User: Which surface of the target does this minibinder cover? The target is succinoglycan biosynthesis protein Ex from Rhodovulum, or possibly one domain of it.

Target sequence: MSRRLPRRILIAAFLAAALAEPAAAMQTQISGSVRLRDGDTPVVGGVPVRLSGLTCDERGSQMGDRATARLWDIIGRQHLTCVLNGETTYDRQVGRCYLPDGRDIAEILISEGYCGRCARYDPQRTYVKAQRHAGRYRGAMPGYCRPR

Starting binder: MDPAEALRRLQRLIQSGEFRSVEDLRRFFEEHPELDRVIVRKPKPGVSSADSENPDDYDYFVYHRGVLRPFFDYESFKRYMEENR

Predicted starting complex, target first:
Amino acid sequence: MSRRLPRRILIAAFLAAALAEPAAAMQTQISGSVRLRDGDTPVVGGVPVRLSGLTCDERGSQMGDRATARLWDIIGRQHLTCVLNGETTYDRQVGRCYLPDGRDIAEILISEGYCGRCARYDPQRTYVKAQRHAGRYRGAMPGYCRPR
Amino acid sequence: MDPAEALRRLQRLIQSGEFRSVEDLRRFFEEHPELDRVIVRKPKPGVSSADSENPDDYDYFVYHRGVLRPFFDYESFKRYMEENR
Repeated sequence: MSRRLPRRILIAAFLAAALAEPAAAMQTQISGSVRLRDGDTPVVGGVPVRLSGLTCDERGSQMGDRATARLWDIIGRQHLTCVLNGETTYDRQVGRCYLPDGRDIAEILISEGYCGRCARYDPQRTYVKAQRHAGRYRGAMPGYCRPR
Repeated sequence: MDPAEALRRLQRLIQSGEFRSVEDLRRFFEEHPELDRVIVRKPKPGVSSADSENPDDYDYFVYHRGVLRPFFDYESFKRYMEENR
């Protein structure tokens, strides 16, 4: 008699765990005007964002200064909408940012050769085609960013 | 609390499954007036795919100017965002 009640409770507990809908289906975005922090970090609606899947040379190098200048030419006076993936790096949110016309700014930078694809931070292979279009990245490619 | 840290906390609460209703979102944003123009996209009731490519499969909740504003269709959400750039 008592053994059957514990089994029903365990089945119910198991079903309750299986019935827990993952709140991970919710997606967080931020949209707003853009300013430059330290010349190379887009701050969207007061939130600094690191572009996922992208590696650029540091400011102060020729390559890094060109990438920075191109980033701001792409954005201009436009707002960005950034889809945040739930990761952070230091004080920055990690995500992908889009122009109002839907273009992904990291994709533009990679396809034009101003920045490289960072494979470690592009597990969904979003930027493989853009990197192929640009050819080999001619800047400093960190070892962890190289494809395996 | 700065906005980036508040967003980090929101994302952790979403991932933990602690947010079960729109009321939970409203309470969160009441505690975080430093946030603005934050969008939470949530699959509609009955939609099983968490990654549907149809924007009409979602409800959109926009925290803007201290108010959490619900949008139950994509066109009204997009119009609001465009009119409030």

Reply: It covers an exposed strand edge and the surface beside it. The 85-residue binder pairs its first strand with that edge, R37, I39 and R41 making backbone hydrogen bonds to target S31, Q29 and Q27. Binder I14, V40 and K42 gather around target M26, in the adjoining loop. On the binder's first helix, L7 rests against target V47, L84 and Q93. The structures and outcomes here are all computer predictions of binding, with no measurement behind them.

User: What does R37→L do on the binder's strand?

Reply: It is predicted to impair binding. Besides pairing through its main chain, R37 lies against target S31 and hydrogen-bonds to that residue's backbone. Leucine's side chain cannot make such a bond, which may matter, but the variant has no reliable pose to inspect.

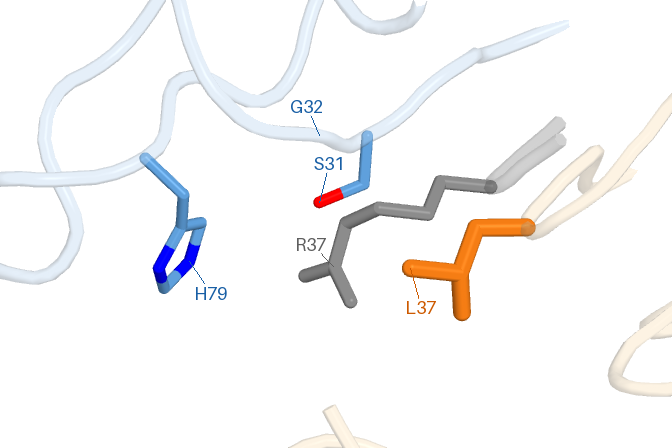
R37→L near target S31, G32 and H79, with the old side chain gray, the new one orange and target residues blue. Here and below, any dashes link polar atoms that lie close in one sampled model; the text follows the consensus of the predictions, so the two can differ.

User: And I14→Q + R41→E, on the first helix and the strand?

Reply: The pair gives a large predicted loss. I14 offers target M26 a nonpolar surface, and R41 lies along target Q27. The swaps make one site polar and reverse the charge at the other. The new contacts are uncertain, and either change could be responsible.

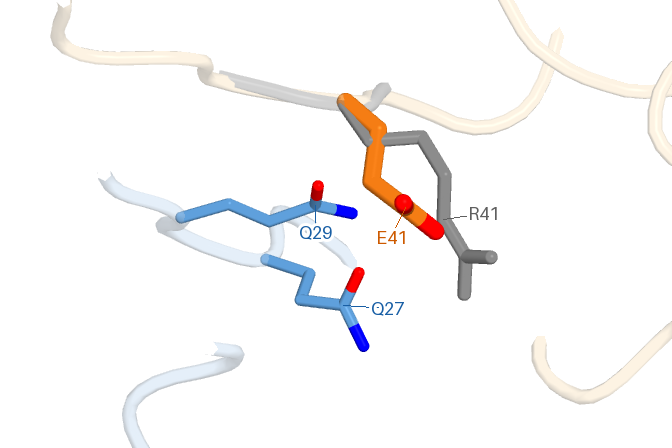
R41→E beside target Q27 and Q29, with the variant laid onto the earlier pose.

User: How about R8→K + R41→Q?

Reply: This is probably a predicted loss. R8 on the first helix leans on target T88, and lysine keeps its charge with less reach. Glutamine shortens and neutralizes the side chain facing target Q27. With no dependable pose, the cause stays open.

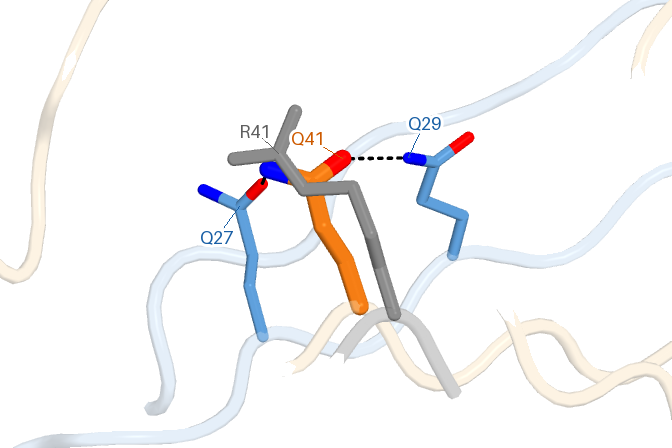
R41→Q beside target Q27 and Q29.

User: What comes of Q11→R + M81→R, on the first and third helices?

Reply: The calculation strongly disfavors it. Binder Q11 hydrogen-bonds to target Q93, whereas M81 only grazes target S31. A long, charged arginine may fit poorly at either site, though the variant cannot be placed well enough to tell.

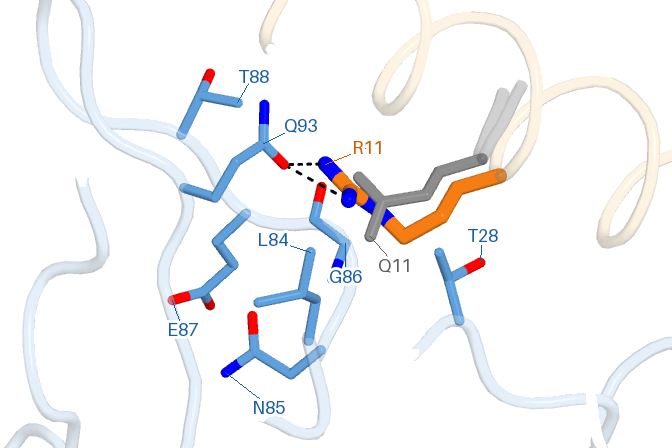
Q11→R amid target residues including T28, L84, G86 and Q93.

User: What about Q11→H alone?

Reply: It is a predicted loss, and the pose becomes uncertain. Histidine can form hydrogen bonds, but its rigid ring may not meet target Q93 the way the flexible glutamine does.

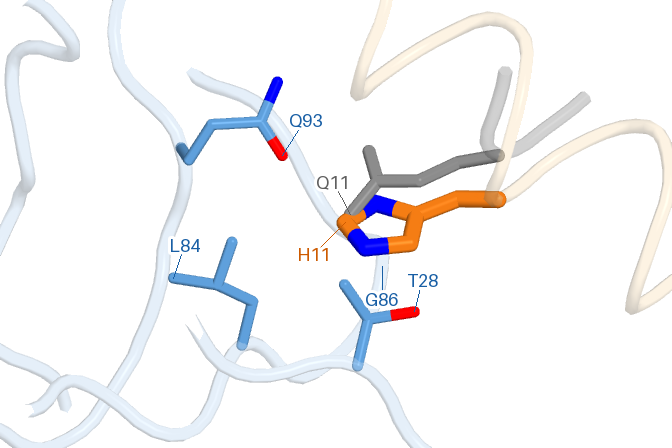
Q11→H near target T28, L84, G86 and Q93.

User: How does I14→S fare?

Reply: Predicted binding is essentially unchanged, so the start remains the incumbent, the best design so far. Isoleucine presses against target M26, while the small serine only brushes target A24 and M26. Binder F19, in a loop, now meets that methionine and may compensate.

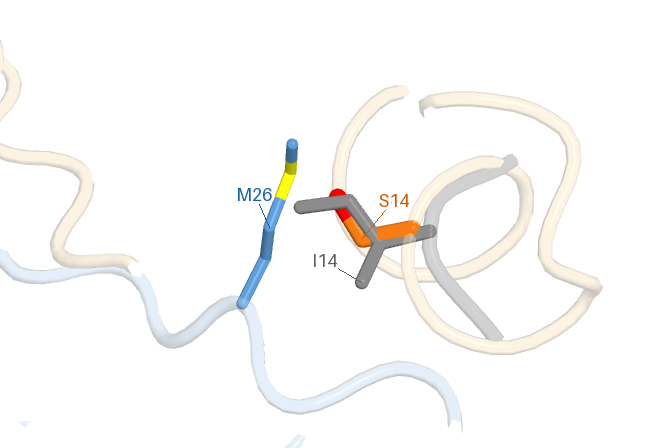
I14→S beside target M26, with the old binder laid onto the new pose.

User: What happens with R41→F?

Reply: Predicted binding falls sharply. A rigid aromatic ring replaces the flexible, charged chain lying against target Q27, and no clear pose emerges. Since phenylalanine offers the same backbone groups for strand pairing, the arginine side chain itself appears to matter on this polar surface.

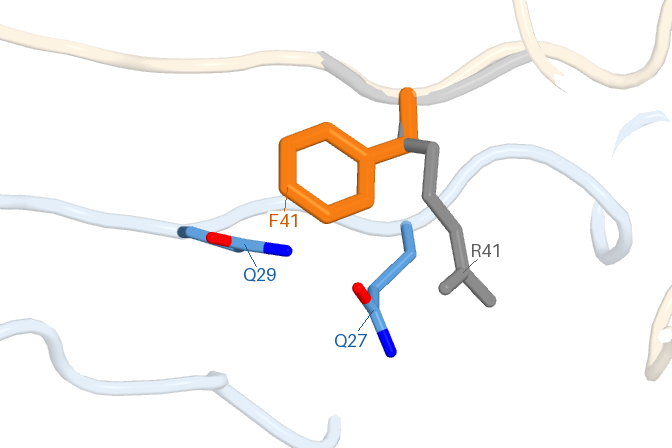
R41→F beside target Q27 and Q29, with the variant laid onto the earlier pose.

User: And L7→I + I14→A, both on the first helix?

Reply: This trial gives a large predicted gain, and both swaps enter the incumbent. I7 keeps contact with target V47 and Q93 and trades target L84 for I30, while A14 still meets target M26. Binder P3 and L10 now reach target G46 and M26 respectively, and Q11 adds a hydrogen bond to target T28. R37 loses its side-chain bond to target S31. Isoleucine's earlier branch and alanine's smaller bulk may let the helix settle better, but neither swap can take the credit alone.

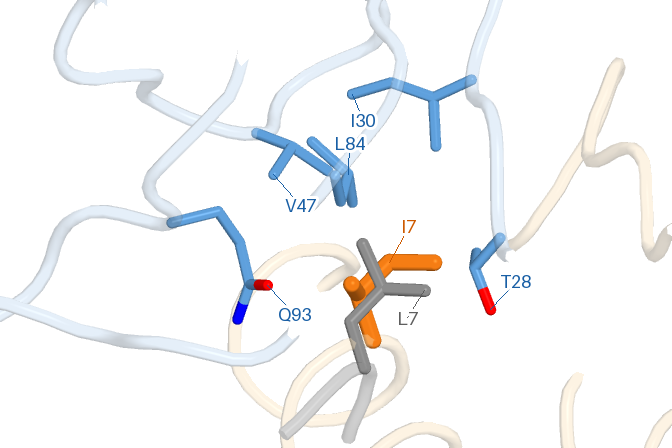
L7→I among target T28, I30, V47, L84 and Q93.

User: What does R37→K + V40→D do to that incumbent?

Reply: It is strongly disfavored by the calculation. These strand positions contact target S31 and M26 respectively, and their new contacts are unresolved. Lysine is a mild change, while aspartate puts a charge beside a nonpolar methionine and generally suits strands poorly. That makes it the likelier culprit, though only by inference.

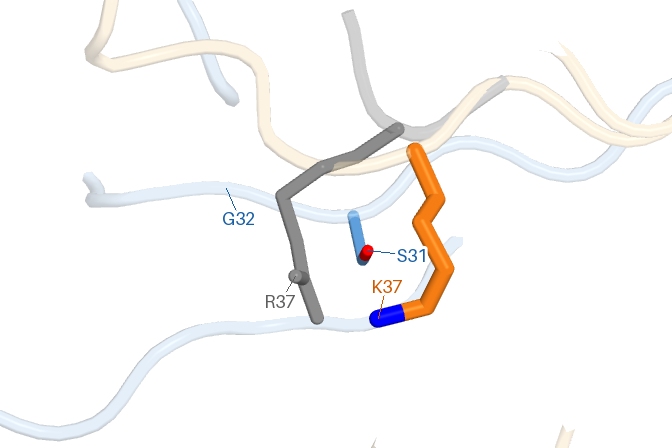
R37→K near target S31 and G32.

User: How about Q11→L + I39→S?

Reply: A large predicted loss follows, with no trustworthy pose. Leucine cannot reproduce Q11's hydrogen bonds to target T28 and Q93. Serine removes most of the side chain that I39 lays against target Q29 and is a weaker strand former. Both could contribute.

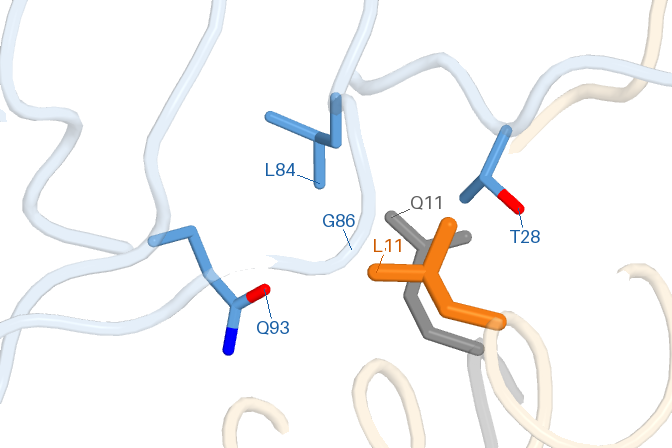
Q11→L near target T28, L84, G86 and Q93.

User: What comes of A14→I + R37→Y?

Reply: It is predicted to improve binding and becomes the incumbent. The restored I14 touches target M26, as alanine does, while binder L10 loses that contact. Y37 preserves both the backbone pairing and the packing with target S31. A fuller nonpolar side chain at 14 or a strand-friendly ring at 37 might help, but the contacts change too little to explain the gain.

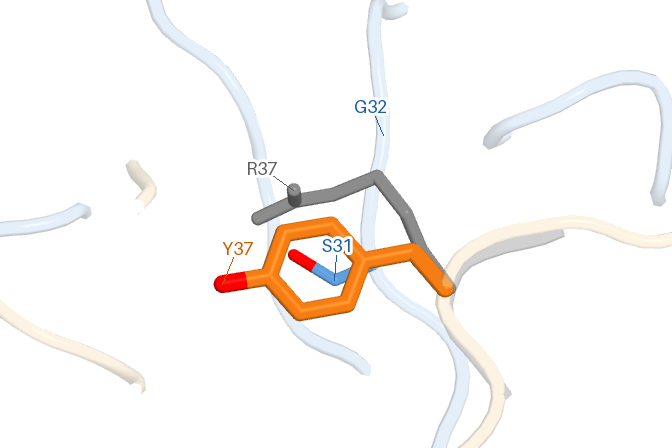
R37→Y near target S31 and G32.

User: And R41→M?

Reply: The result is a large predicted loss. Methionine keeps the backbone pairing with target Q27 and lies against both Q27 and Q29 there. However, binder Q11 loses its bond to target T28, and A50 leaves target A25. A long, flexible chain seems insufficient, suggesting that arginine's charged tip helps position the binder.

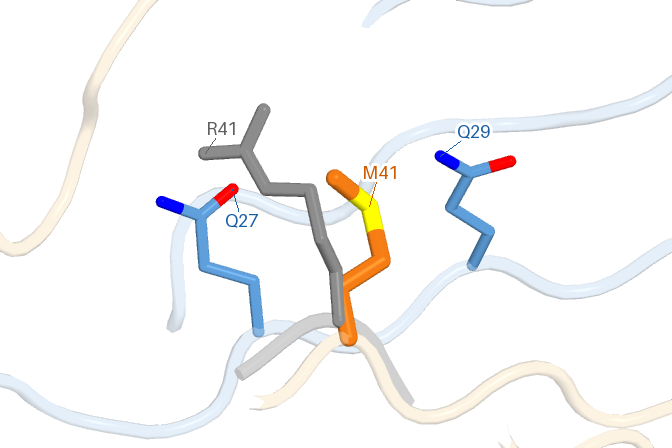
R41→M beside target Q27 and Q29.

User: What about F19→I, in the loop after the first helix?

Reply: The calculation favors it, and it joins the incumbent. Both side chains rest on target M26, and binder P3 loses contact with target G46. The compact isoleucine may fit around the methionine better than a flat ring, although the contacts alone do not show why.

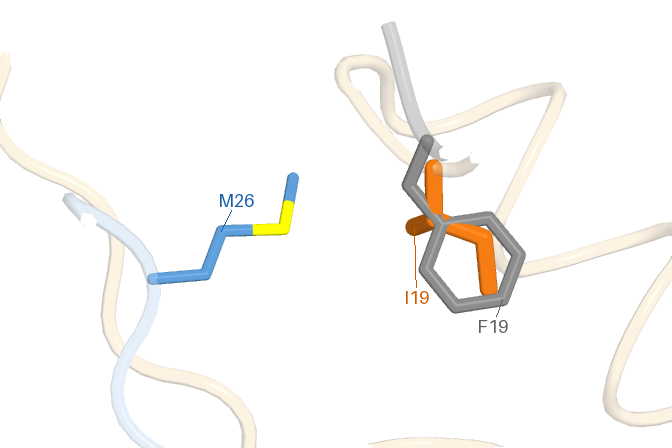
F19→I beside target M26.

User: How does R20→P + R85→T fare, in that loop and at the binder's C terminus?

Reply: It is predicted to impair binding. R85 lies against target P100 and hydrogen-bonds to its backbone, whereas threonine finds no lasting contact. P20 sits on target M26, which R20 only skims. Binder P43 also reaches that methionine and V38 meets target I30, but binder I19 and V40 lose their hold on it. Either the rearrangement around target M26 or the lost terminal anchor could account for the result.

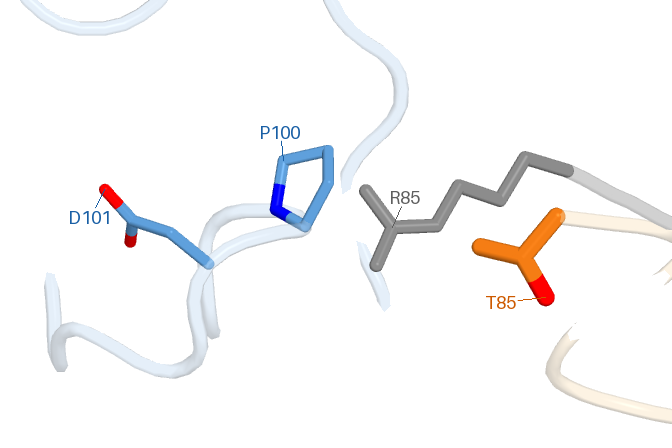
R85→T near target P100 and D101.

User: And K42→R + R85→I?

Reply: Together they bring a large predicted loss. On the strand, R42 contacts target M26 as lysine does. I85 gives up target P100, hydrogen bond included, for target H79, and binder I19 comes away from target M26. New hydrogen bonds from binder R41, A50 and D51 to target Q27 apparently do not make up the difference.

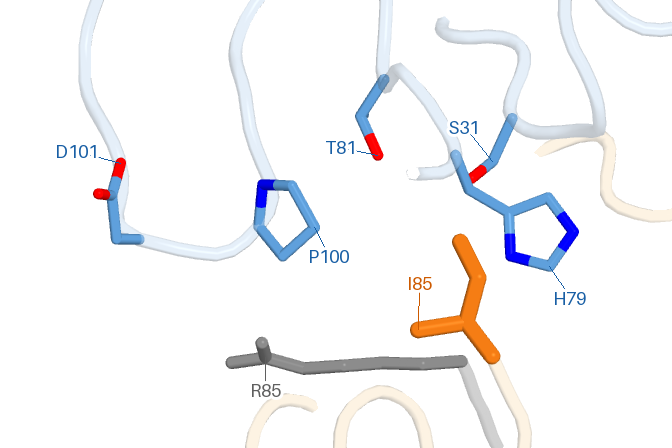
R85→I with target S31, H79, T81, P100 and D101.

User: What does L10→Y + I14→W do on the first helix?

Reply: It is heavily disfavored by the calculation. Y10 hydrogen-bonds to and rests on target T28, which leucine hardly reaches. W14 keeps target M26, spreads over target A23 and A24, and bonds to the A23 backbone. Meanwhile binder I7 loses target I30, Q11 loses its bond to target T28, and I19 loses target M26. The bulky rings seem to make their contacts by displacing more useful ones.

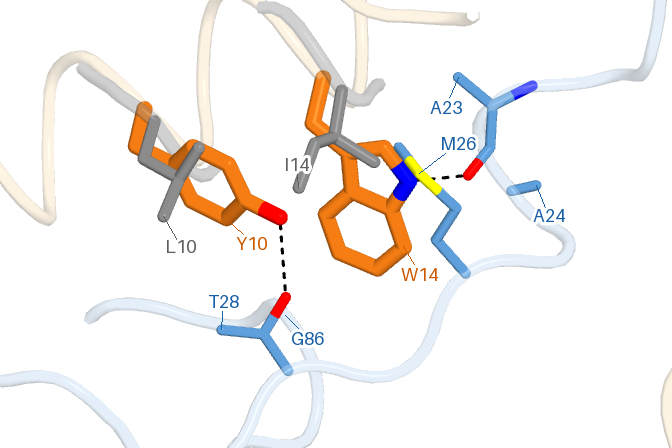
L10→Y + I14→W among target A23, A24, M26, T28 and G86.

User: How about Q15→E, on the same helix?

Reply: It is predicted to impair binding greatly. Q15 hydrogen-bonds to the backbone of target G86, while glutamate holds no stable contact. Binder Q11 also loses its bond to target T28, although R41 gains one to target Q27. Glutamine's amide probably donates to a backbone carbonyl, which the similarly shaped but negatively charged glutamate cannot do.

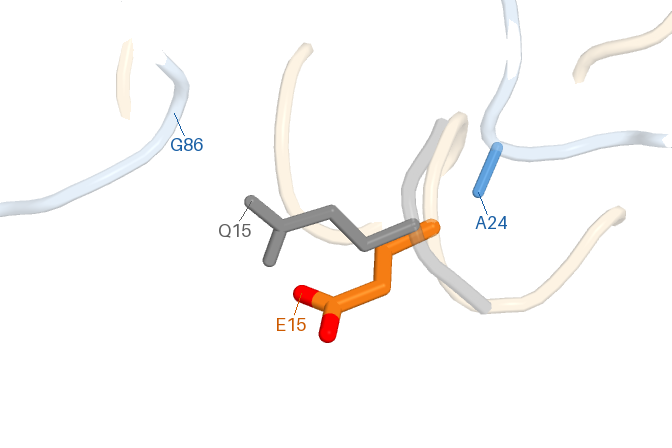
Q15→E near target A24 and G86.

User: Which design ranks best overall?

Reply: The one carrying L7→I + F19→I + R37→Y, with position 14 back at isoleucine. It shows a large predicted gain over the start, and its interface is modelled with confidence.

Final binder: MDPAEAIRRLQRLIQSGEIRSVEDLRRFFEEHPELDYVIVRKPKPGVSSADSENPDDYDYFVYHRGVLRPFFDYESFKRYMEENR

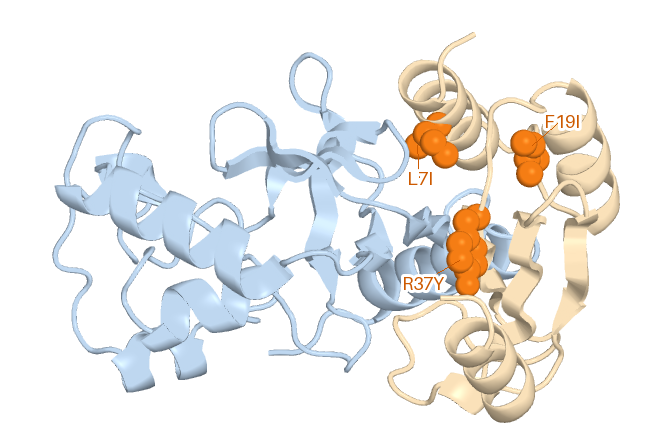
The final complex, with the target pale blue, the binder pale orange and side chains that differ from the start as orange spheres.

User: So what does this target want from a binder?

Reply: The predictions favor a strand paired with target S31, Q29 and Q27 through binder Y37, I39 and R41. Tyrosine and isoleucine are both good strand formers, though neither is assessed in isolation. At 41 the preference is for arginine, with phenylalanine and methionine each strongly disfavored.

They also favor moderately sized nonpolar side chains around target M26, supplied by binder I14, I19, L25 and V40, with K42 alongside. Position 14 tolerates smaller residues too. Nearby, the branched I7 fits against target I30, V47 and Q93.

The favored polar contacts run from binder Q11 to target T28, and from binder R8, Q15 and R85 to the target backbone at D91, G86 and P100. This argues for keeping glutamine at 11 and 15 and, less certainly, arginine at 8 and 85.

The predictions discourage an acid at 15. On the weaker evidence of paired swaps, they also discourage acids at 40 and 41 and bulky rings at 10 and 14 together. Added contacts do not ensure better predicted binding when established ones are lost along the way.